An arginine projects from a loop of the bacterial ribonuclease VapC, and the antibody's light chain surrounds it with salt bridges and hydrogen bonds. Nearby lie nonpolar loop residues and helices bearing glutamates.

The VapC target: MILRFLLDTNIVSAPVSIRPDPEIVRRIEQHAHECAIGAPVWHELVYGCRRLPRGRRRTALEAYLEEVVRASFPILAYDEAAAAWHGAERARLEELGAAAPYVDGQIAAIARTKGLTLVTANTKDFTRFSELDVEDWSRRRRR

The starting antibody Fv: VH: QVQLVQSGAEVKKPGASVKVSCKAFTYWFGLHNIHWVRQAPGQGLEWVGWIRPVSGKTNYAQKFQGRVTMTRDTSISTAYMELSRLRSDDTAVYYCARAHGNSTGLDIWGQGTMVTVSS VL: DIQMTQSPSSVSASVGDRVTIACRASESIDDYLNWYQQRPGKAPQLLIYAADSLESGVPSRFSGSGSGTDFTLTINSLQPEDFATYYCQQIYSTPYTFGGGTKLEIK

Predicted starting complex, target first:
């Protein structure tokens, strides 16, 4: 299996949304065997699920996380290489007055150090990171 | 594009069983639940149940509990619905369908399989 | 089980007319409501999901509204291809029940 894409939270959760962007779902389906998520995204998914009240939405998300996400996508660690790149990049961005949220830096670092394209609907949030390939799979990009 | 192709029409006697297949032409069979919906001649749509392809977990309408079994073979991207102890009021077109998300409508349907139960 | 009551059971209309079809749930289903069109001899086709969201490729003359228990499908300026049977379906809780259908016939 050769990975190409690292999916951020809003991308990987699209198939369980009541109003999913159909282009995102189509792209996930098309590229399934080439996709991963980072551990920080897994954290956000689990947190988002556990904070929902018991009911239909929480049950659907629990099943999706267990049967699709955990079963089908590698969950990549924020490891030593990612941490080293992130530390250096964070210092560089702070000096430039362009600091990013910490979790965005973790996600960028995993994608960059694994040679993956980060997939997000919020590409503007990631333009500051050096040599990071970013794609927007959302419907609005198609126009 | 994603397509669902079902097995051909069946004629059965009361008391028999029928097994309908639904082959999915998709990049990722495991992403979406497969639903089964039936329609008796001249009647409305009736939800039978769904199966989750990865786990094989199922959910059946209570009316069919104990008579319906839904299965799948992920290696050939195929779902199955078996209905046992057939009676004349099981005569219907049986559809498989899927949604592109677990919380959305059924946007892809098979062509339907006519099951006729007659003496 | 959540019962879905659809009205009217049939309606006769002319090309160019505006038609409104109602669907009522026996309990609140928030906006977990789908609308389907079925032409004779064909599988159903999704028109509307989440009560008011148009499926890709569906003409803008179709619209959905409502939340909770009362829902409406509206067809503005009927076209010849719109003469079909329409179904609502709730997906709030299993079994995911359908309404009884509304047959739209040419007058």
């Amino acid at each position: 299996m050769i990975l190409r894409f690292l999916l951020d939270t809003n991308i990987v959760s699209a198939p369980v949304s009541i109003r999913p962007d159909p282009e995102i779902v189509r792209r996930i389906e098309q590229h399934a065997h080439e996709c991963a998520i980072g551990a920080p995204v897994w954290h956000e998914l689990v947190y988002g699920c556990r904070r929902l009240p018991r009911g239909r939405r929480r049950t659907a998300l629990e099943a999706y996380l267990e049967e699709v996400v955990r079963a089908s996508f590698p969950i990549l660690a924020y490891d030593e290489a990612a941490a080293a790149w992130h530390g250096a990049e964070r210092a560089r961005l702070e000096e430039l007055g362009a600091a990013a949220p910490y979790v965005d830096g973790q996600i960028a670092a995993i994608a960059r150090t694994k040679g993956l394209t980060l997939v997000t609907a919020n590409t503007k949030d990631f333009t500051r990171f050096s040599e990071l390939d970013v794609e927007d799979w959302s419907r609005r990009r198609r126009r | 594009q994603v397509q669902l192709v079902q097995s051909g029409a069946e004629v059965k006697k009361p008391g028999a069983s029928v097994k309908v297949s639904c082959k999915a032409f998709t990049y990722w069979f495991g992403l979406h639940n497969i639903h089964w919906v039936r329609q008796a001649p001249g009647q409305g749509l009736e939800w039978v149940g769904w199966i989750r392809p990865v786990s094989g977990k199922t959910n059946y309408a209570q009316k069919f509990q104990g008579r319906v079994t839904m299965t799948r073979d992920t290696s050939i991207s195929t779902a199955y619905m078996e209905l046992s102890r057939l009676r004349s009021d099981d005569t219907a077109v049986y559809y498989c369908a899927r949604a592109h998300g677990n919380s959305t409508g059924l946007d892809i349907w098979g062509q339907g399989t006519m099951v006729t139960v007659s003496s | 089980d959540i019962q879905m009551t659809q009205s009217p059971s049939s309606v006769s209309a002319s090309v160019g007319d505006r038609v409104t079809i109602a669907c009522r749930a026996s309990e609140s289903i928030d906006d977990y409501l789908n609308w389907y069109q079925q032409r004779p001899g064909k599988a159903p086709q999704l028109l509307i999901y989440a009560a008011d969201s148009l499926e890709s490729g569906v003409p803008s003359r179709f619209s959905g509204s409502g939340s909770g228990t009362d829902f409406t499908l509206t067809i503005n300026s009927l076209q010849p291809e719109d003469f079909a049977t329409y179904y609502c379906q709730q997906i709030y809780s299993t079994p995911y029940t359908f309404g009884g259908g509304t047959k739209l016939e040419i007058k």

Every structure and outcome here comes from a computer model's assessment of the interface, and none is confirmed by experiment. H: and L: mark the binder's heavy and light chains, and unprefixed residues are the target's. Numbering runs sequentially along each chain. Each step mutates the template, meaning the best design so far.

## Step 1: CDR-H2 and CDR-L3

Q: What do H:p.Arg52Asn and L:p.Tyr92Asp do together?

A: Predicted binding is much weaker, so the template stands. H:Arg52 forms a salt bridge with Glu67, and L:Tyr92 lies against Arg56. The variant cannot be placed reliably, and either the lost charge or the lost ring could be responsible.

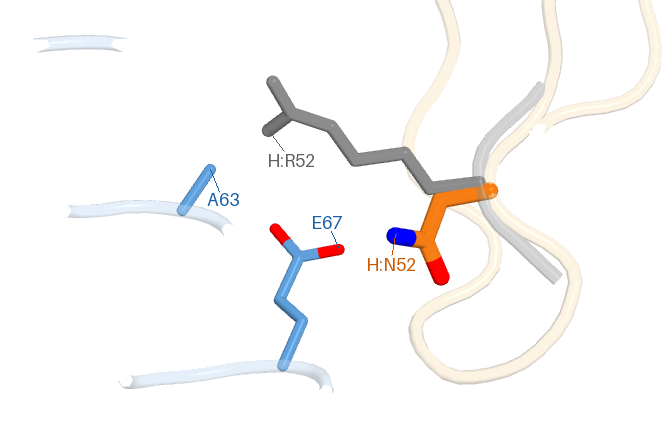
H:p.Arg52Asn is overlaid on the template's pose near Ala63 and Glu67, with the old side chain gray, the new one orange and the target blue. Dashes in these pictures mark polar contacts in a single prediction; the text counts only contacts that most of the models share.

## Step 2: CDR-H1

Q: How does H:p.Trp28Gly fare?

A: Computed binding goes down sharply, and the mutation is dropped. The tryptophan covers Glu29, Ala32, Val68, Ser72 and Phe73. Glycine yields no dependable pose, probably because it leaves this largely nonpolar patch bare.

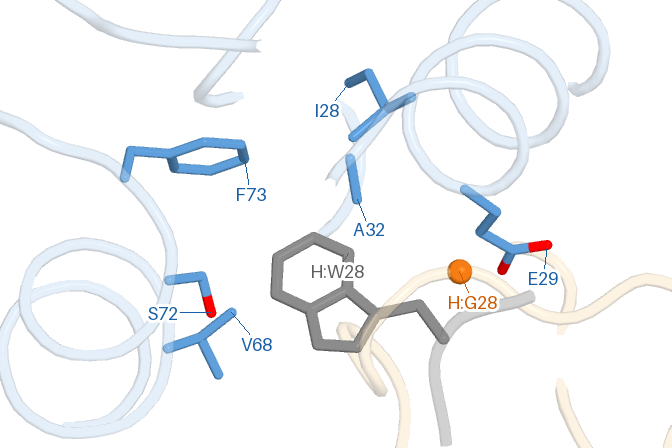
H:p.Trp28Gly is shown with Ala32, Val68 and Phe73.

## Step 3: CDR-H3

Q: What follows from H:p.Arg98Tyr with H:p.Thr104Ile?

A: The pair is computed to be highly unfavorable and is discarded. In the template, H:Arg98 pairs with Glu29 and H:Thr104 rests on Ile18 and Pro20. Tyrosine cannot form that salt bridge, but the new pose is uncertain and neither mutation is tested alone.

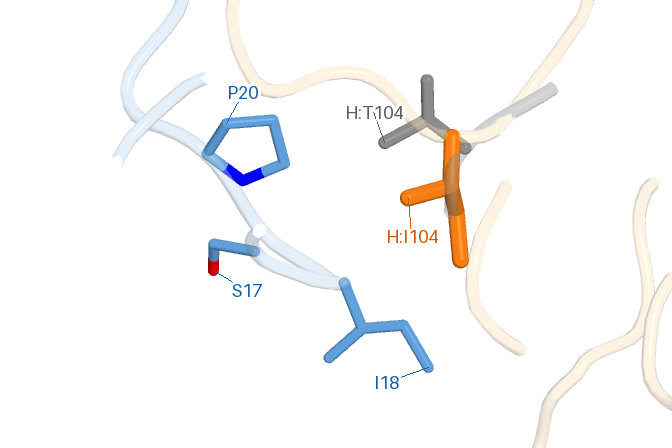
H:p.Thr104Ile is overlaid on the template's pose beside Ile18 and Pro20.

## Step 4: CDR-H3

Q: What about H:p.His100Ala?

A: It is expected to reduce affinity greatly, so histidine stays. Its ring lies against Pro20, which a methyl group may not reach, although the model settles on no clear arrangement for the variant.

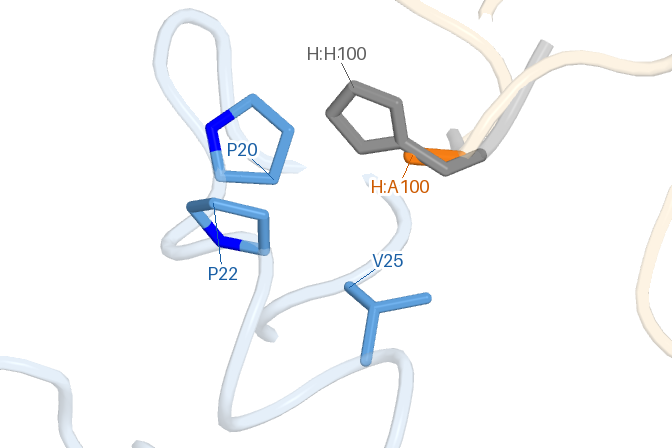
H:p.His100Ala appears with Pro20, Pro22 and Val25.

## Step 5: CDR-L1 and CDR-L3

Q: Where do L:p.Tyr32Ser and L:p.Tyr96Leu lead?

A: The variant is expected to be a much weaker binder and is set aside. L:Tyr32 contacts Ile18 and Arg56, while L:Tyr96 only grazes Arg56. The first ring seems the greater loss, but paired mutations and an unreliable pose leave that open.

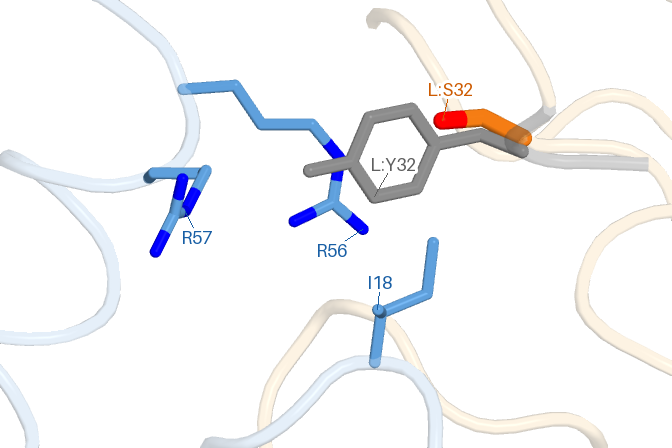
L:p.Tyr32Ser is overlaid on the template's pose near Ile18 and Arg56.

## Step 6: CDR-L2

Q: Which way does L:p.Ser53Asn move the prediction?

A: Computed binding goes far down, and serine remains. Its hydroxyl hydrogen-bonds to Arg19, the loop arginine. Asparagine is also polar but may be too long here; no trustworthy pose is available to check.

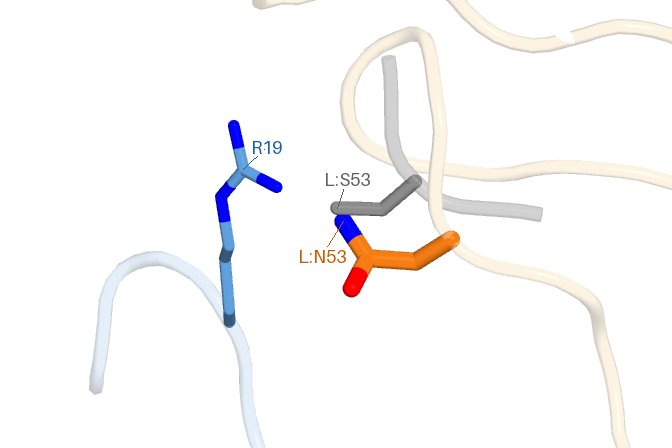
L:p.Ser53Asn is drawn beside Arg19.

## Step 7: CDR-H1 and CDR-H3

Q: What happens with H:p.Thr26Ala plus H:p.His100Pro?

A: Predicted binding is far weaker, and neither is kept. Alanine lacks the hydroxyl of H:Thr26, which hydrogen-bonds to Glu29, while proline replaces the histidine on Pro20 and constrains the backbone. The pose is unresolved, and the effects cannot be separated.

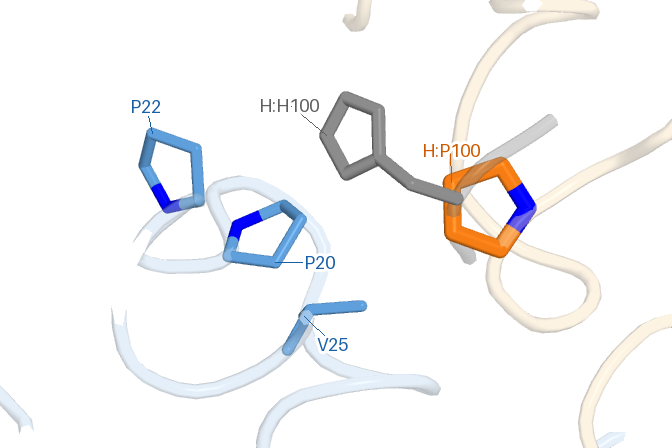
H:p.His100Pro is shown with Pro20, Pro22 and Val25.

## Step 8: CDR-H3

Q: And H:p.His100Tyr?

A: This is computed to be strongly unfavorable, leaving the template unchanged. The complex is again uncertain. Since smaller and larger replacements both lose, histidine's particular shape or polarity probably suits the surface at Pro20.

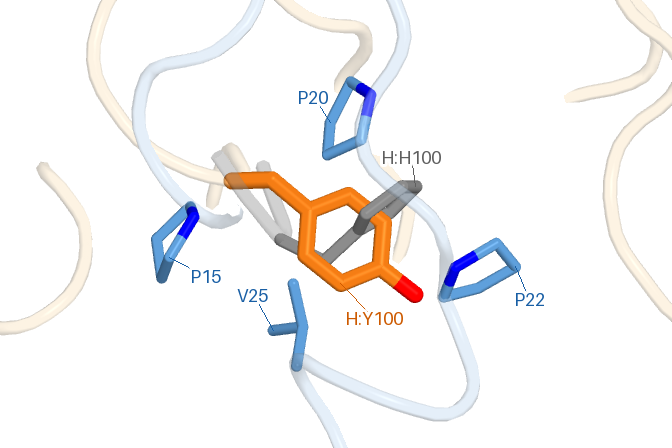
H:p.His100Tyr appears among Pro15, Pro20, Pro22 and Val25.

## Step 9: CDR-H1

Q: What does H:p.Trp28Asn do?

A: It is expected to reduce affinity markedly and is rejected. No credible pose emerges, and a short amide is presumably a poor substitute for the indole against Ala32, Val68 and Phe73.

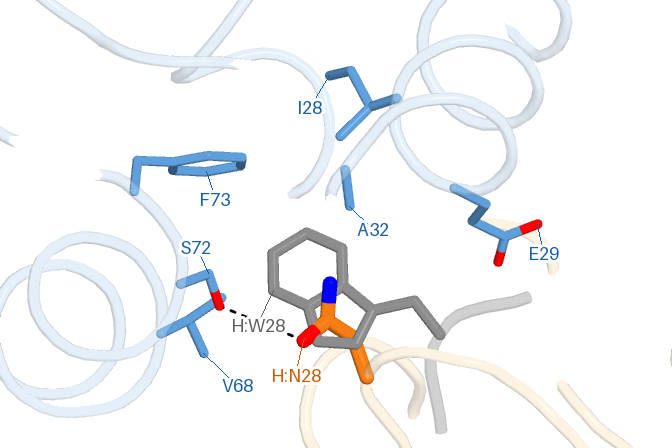
H:p.Trp28Asn is drawn with Ala32, Val68 and Phe73.

## Step 10: CDR-H3

Q: How do H:p.Asn102Glu and H:p.Ser103Phe fare together?

A: Predicted binding is much stronger, and both enter the template. H:Glu102 retains asparagine's backbone hydrogen bond to Pro15 and adds packing against Val16 and Ala60. Where serine merely brushes the target, H:Phe103 presses against Val16, Ile18, Arg56, Arg57 and Ala60. L:Tyr96 also gains a hydrogen bond to Arg56. Burial of nonpolar surface is the likely reason, with the credit belonging to the pair.

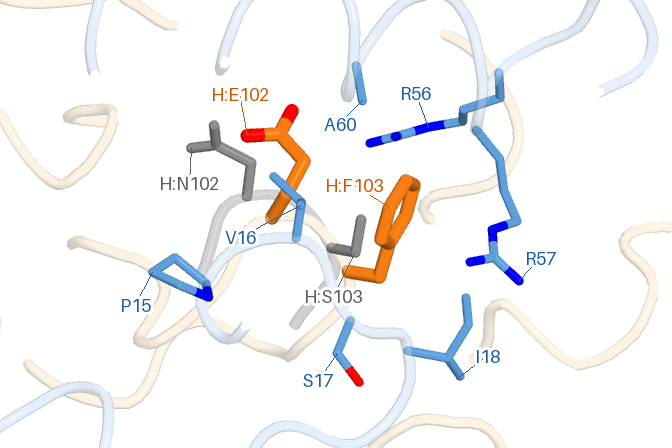
H:p.Asn102Glu and H:p.Ser103Phe are shown with Pro15, Val16, Ile18, Arg56 and Ala60.

## Step 11: CDR-H3

Q: What comes of H:p.Glu102Trp?

A: Computed binding goes up, and this variant becomes the template. Tryptophan keeps the Pro15 backbone bond and the Val16 contact, and reaches Ala63 and Tyr64 in place of Ala60. A broad ring spanning loop and helix plausibly outweighs two losses: L:Tyr49 against Arg19, and the bond from L:Tyr96 to Arg56.

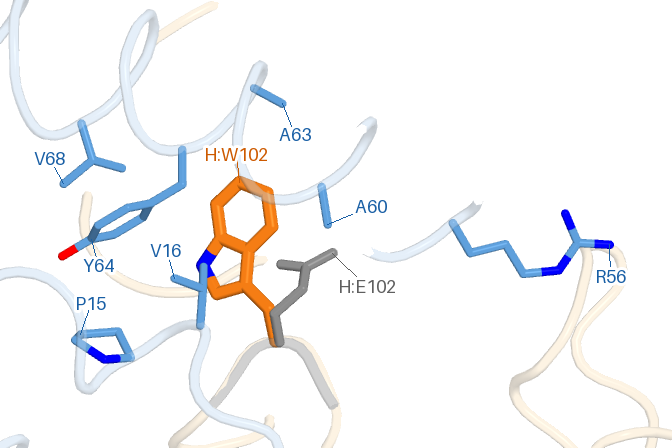
H:p.Glu102Trp appears with Pro15, Val16, Ala63 and Tyr64.

## Step 12: CDR-H3

Q: What about H:p.Phe103Trp next door?

A: The result is expected to be a far weaker binder, so phenylalanine stays. Tryptophan still meets Val16 and Ala60 and adds a hydrogen bond to the Val16 backbone, but gives up Ile18 and Arg57. The larger ring probably fits less well, despite new contacts elsewhere, such as H:Trp102 with Val68.

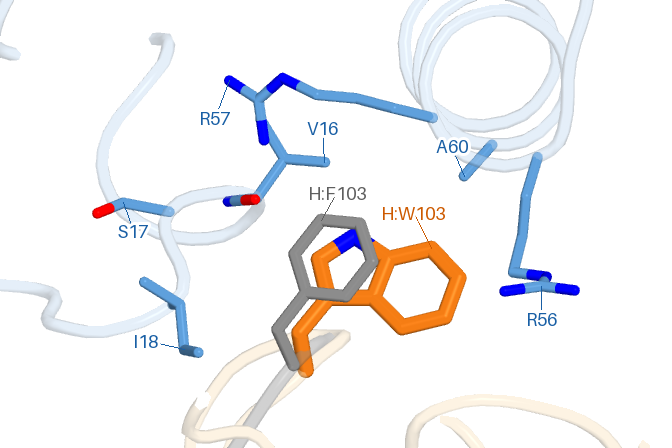
H:p.Phe103Trp is drawn with Val16, Ile18, Arg57 and Ala60.

## Step 13: CDR-H1 and CDR-L3

Q: What is the effect of H:p.Trp28Ser with L:p.Tyr92Lys?

A: Predicted binding is weaker, and the template holds. Of tryptophan's broad patch, serine retains only Glu29, hydrogen-bonding to its backbone. L:Lys92 keeps the backbone bond to Arg56 but loses tyrosine's packing there. Neighboring contacts also rearrange, and either missing ring may contribute.

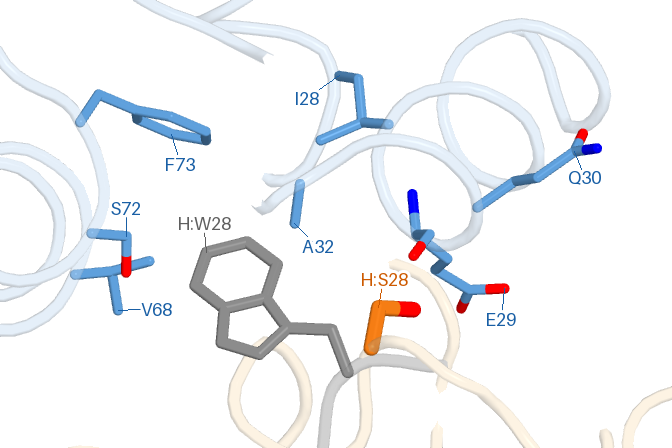
H:p.Trp28Ser is shown with Glu29, Val68 and Phe73.

## Step 14: CDR-H1

Q: How does H:p.Trp28Tyr compare?

A: It is computed to be unfavorable and is not retained. Tyrosine touches Ala32, His33 and Ser72, with a hydrogen bond to Ser72 and a backbone bond to Glu29, but leaves Ile28, Val68 and Phe73. H:Thr26 also loses its Glu29 bond. The hydroxyl may draw the ring away from the nonpolar patch.

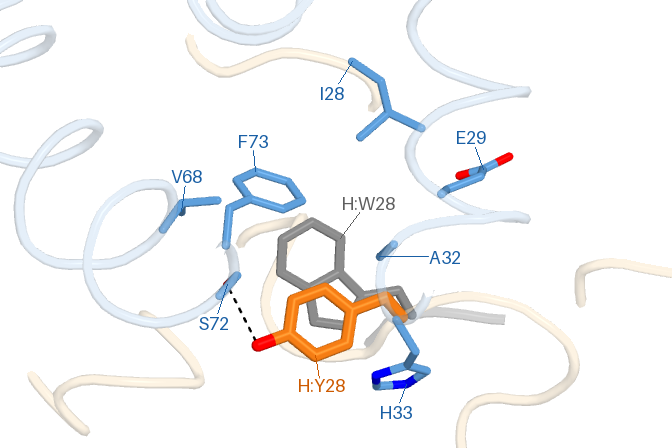
H:p.Trp28Tyr appears with Glu29, Ala32, His33 and Ser72.

## Step 15: CDR-H1

Q: And H:p.Trp28Phe?

A: It is expected to enhance affinity and joins the template. Phenylalanine keeps all of tryptophan's partners: Ile28, Glu29, Ala32, Val68, Ser72 and Phe73. H:Arg52 gains packing against Glu67 and L:Tyr49 against Arg19, while H:Tyr27 leaves Glu29. A compact, wholly nonpolar ring may sit more comfortably, though its own contacts do not explain the gain.

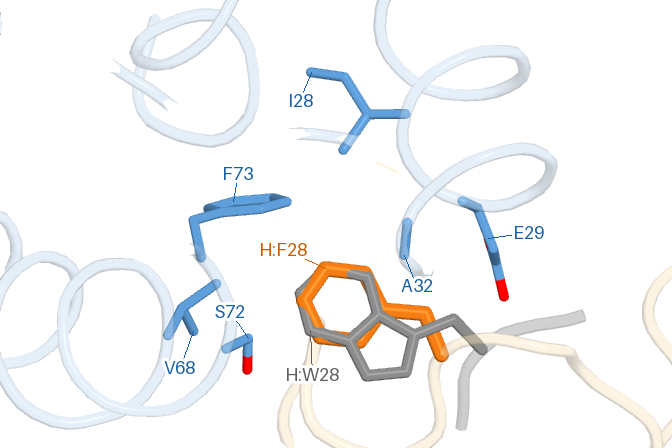
H:p.Trp28Phe is drawn with Ile28, Ala32, Val68 and Phe73.

## Step 16: CDR-H2

Q: What does H:p.Arg52Ser do?

A: Computed binding goes down steeply, so arginine is kept. It lies against Glu67 and forms a salt bridge with it, whereas serine makes no lasting target contact. H:Lys57 takes up a bridge to Glu67 but apparently cannot compensate, and H:Phe28 loses Ile28 and Glu29.

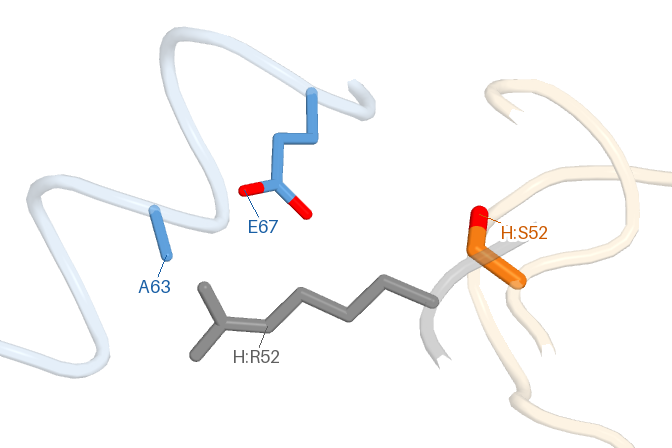
H:p.Arg52Ser is shown beside Ala63 and Glu67.

## What VapC wants from a binder

The best design is that of step 15, whose predicted binding is much stronger than the start's. It carries H:p.Trp28Phe, H:p.Asn102Trp and H:p.Ser103Phe, and its interface is modelled with confidence.

Its sequence: VH: QVQLVQSGAEVKKPGASVKVSCKAFTYFFGLHNIHWVRQAPGQGLEWVGWIRPVSGKTNYAQKFQGRVTMTRDTSISTAYMELSRLRSDDTAVYYCARAHGWFTGLDIWGQGTMVTVSS VL: DIQMTQSPSSVSASVGDRVTIACRASESIDDYLNWYQQRPGKAPQLLIYAADSLESGVPSRFSGSGSGTDFTLTINSLQPEDFATYYCQQIYSTPYTFGGGTKLEIK

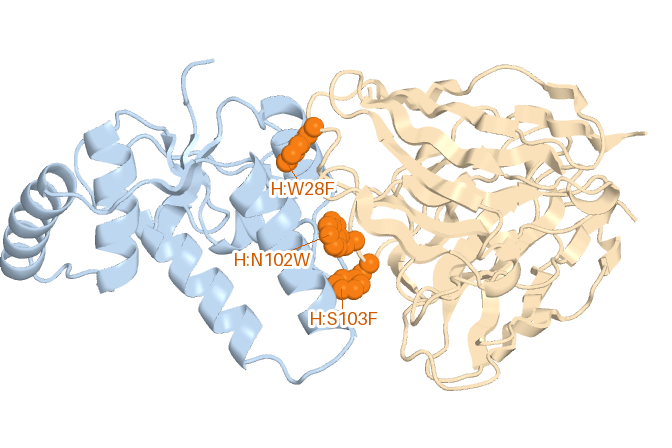
The final complex shows the target in pale blue, the binder in pale orange and the side chains that differ from the start as orange spheres.

The predictions favor aromatic rings matched to each nonpolar patch: H:Phe28 against Ile28, Val68 and Phe73, H:Trp102 between Val16 and Tyr64, and H:Phe103 among Val16, Ile18 and Arg57. Around them, the modelled interface pairs opposite charges, with H:Arg52 on Glu67, H:Arg98 on Glu29, and L:Asp31 and L:Asp52 on Arg19. The predictions also favor keeping the small hydroxyl of L:Ser53 at Arg19 and the ring of H:His100, which finally rests on Pro22. Support for H:Arg98, L:Tyr32 and L:Tyr92 comes only from their contacts and from paired mutations.

They disfavor small or hydroxyl-bearing replacements for H:Phe28, tryptophan in place of H:Phe103, and removal of H:Arg52. In these models, a new hydrogen bond does not make up for lost nonpolar packing.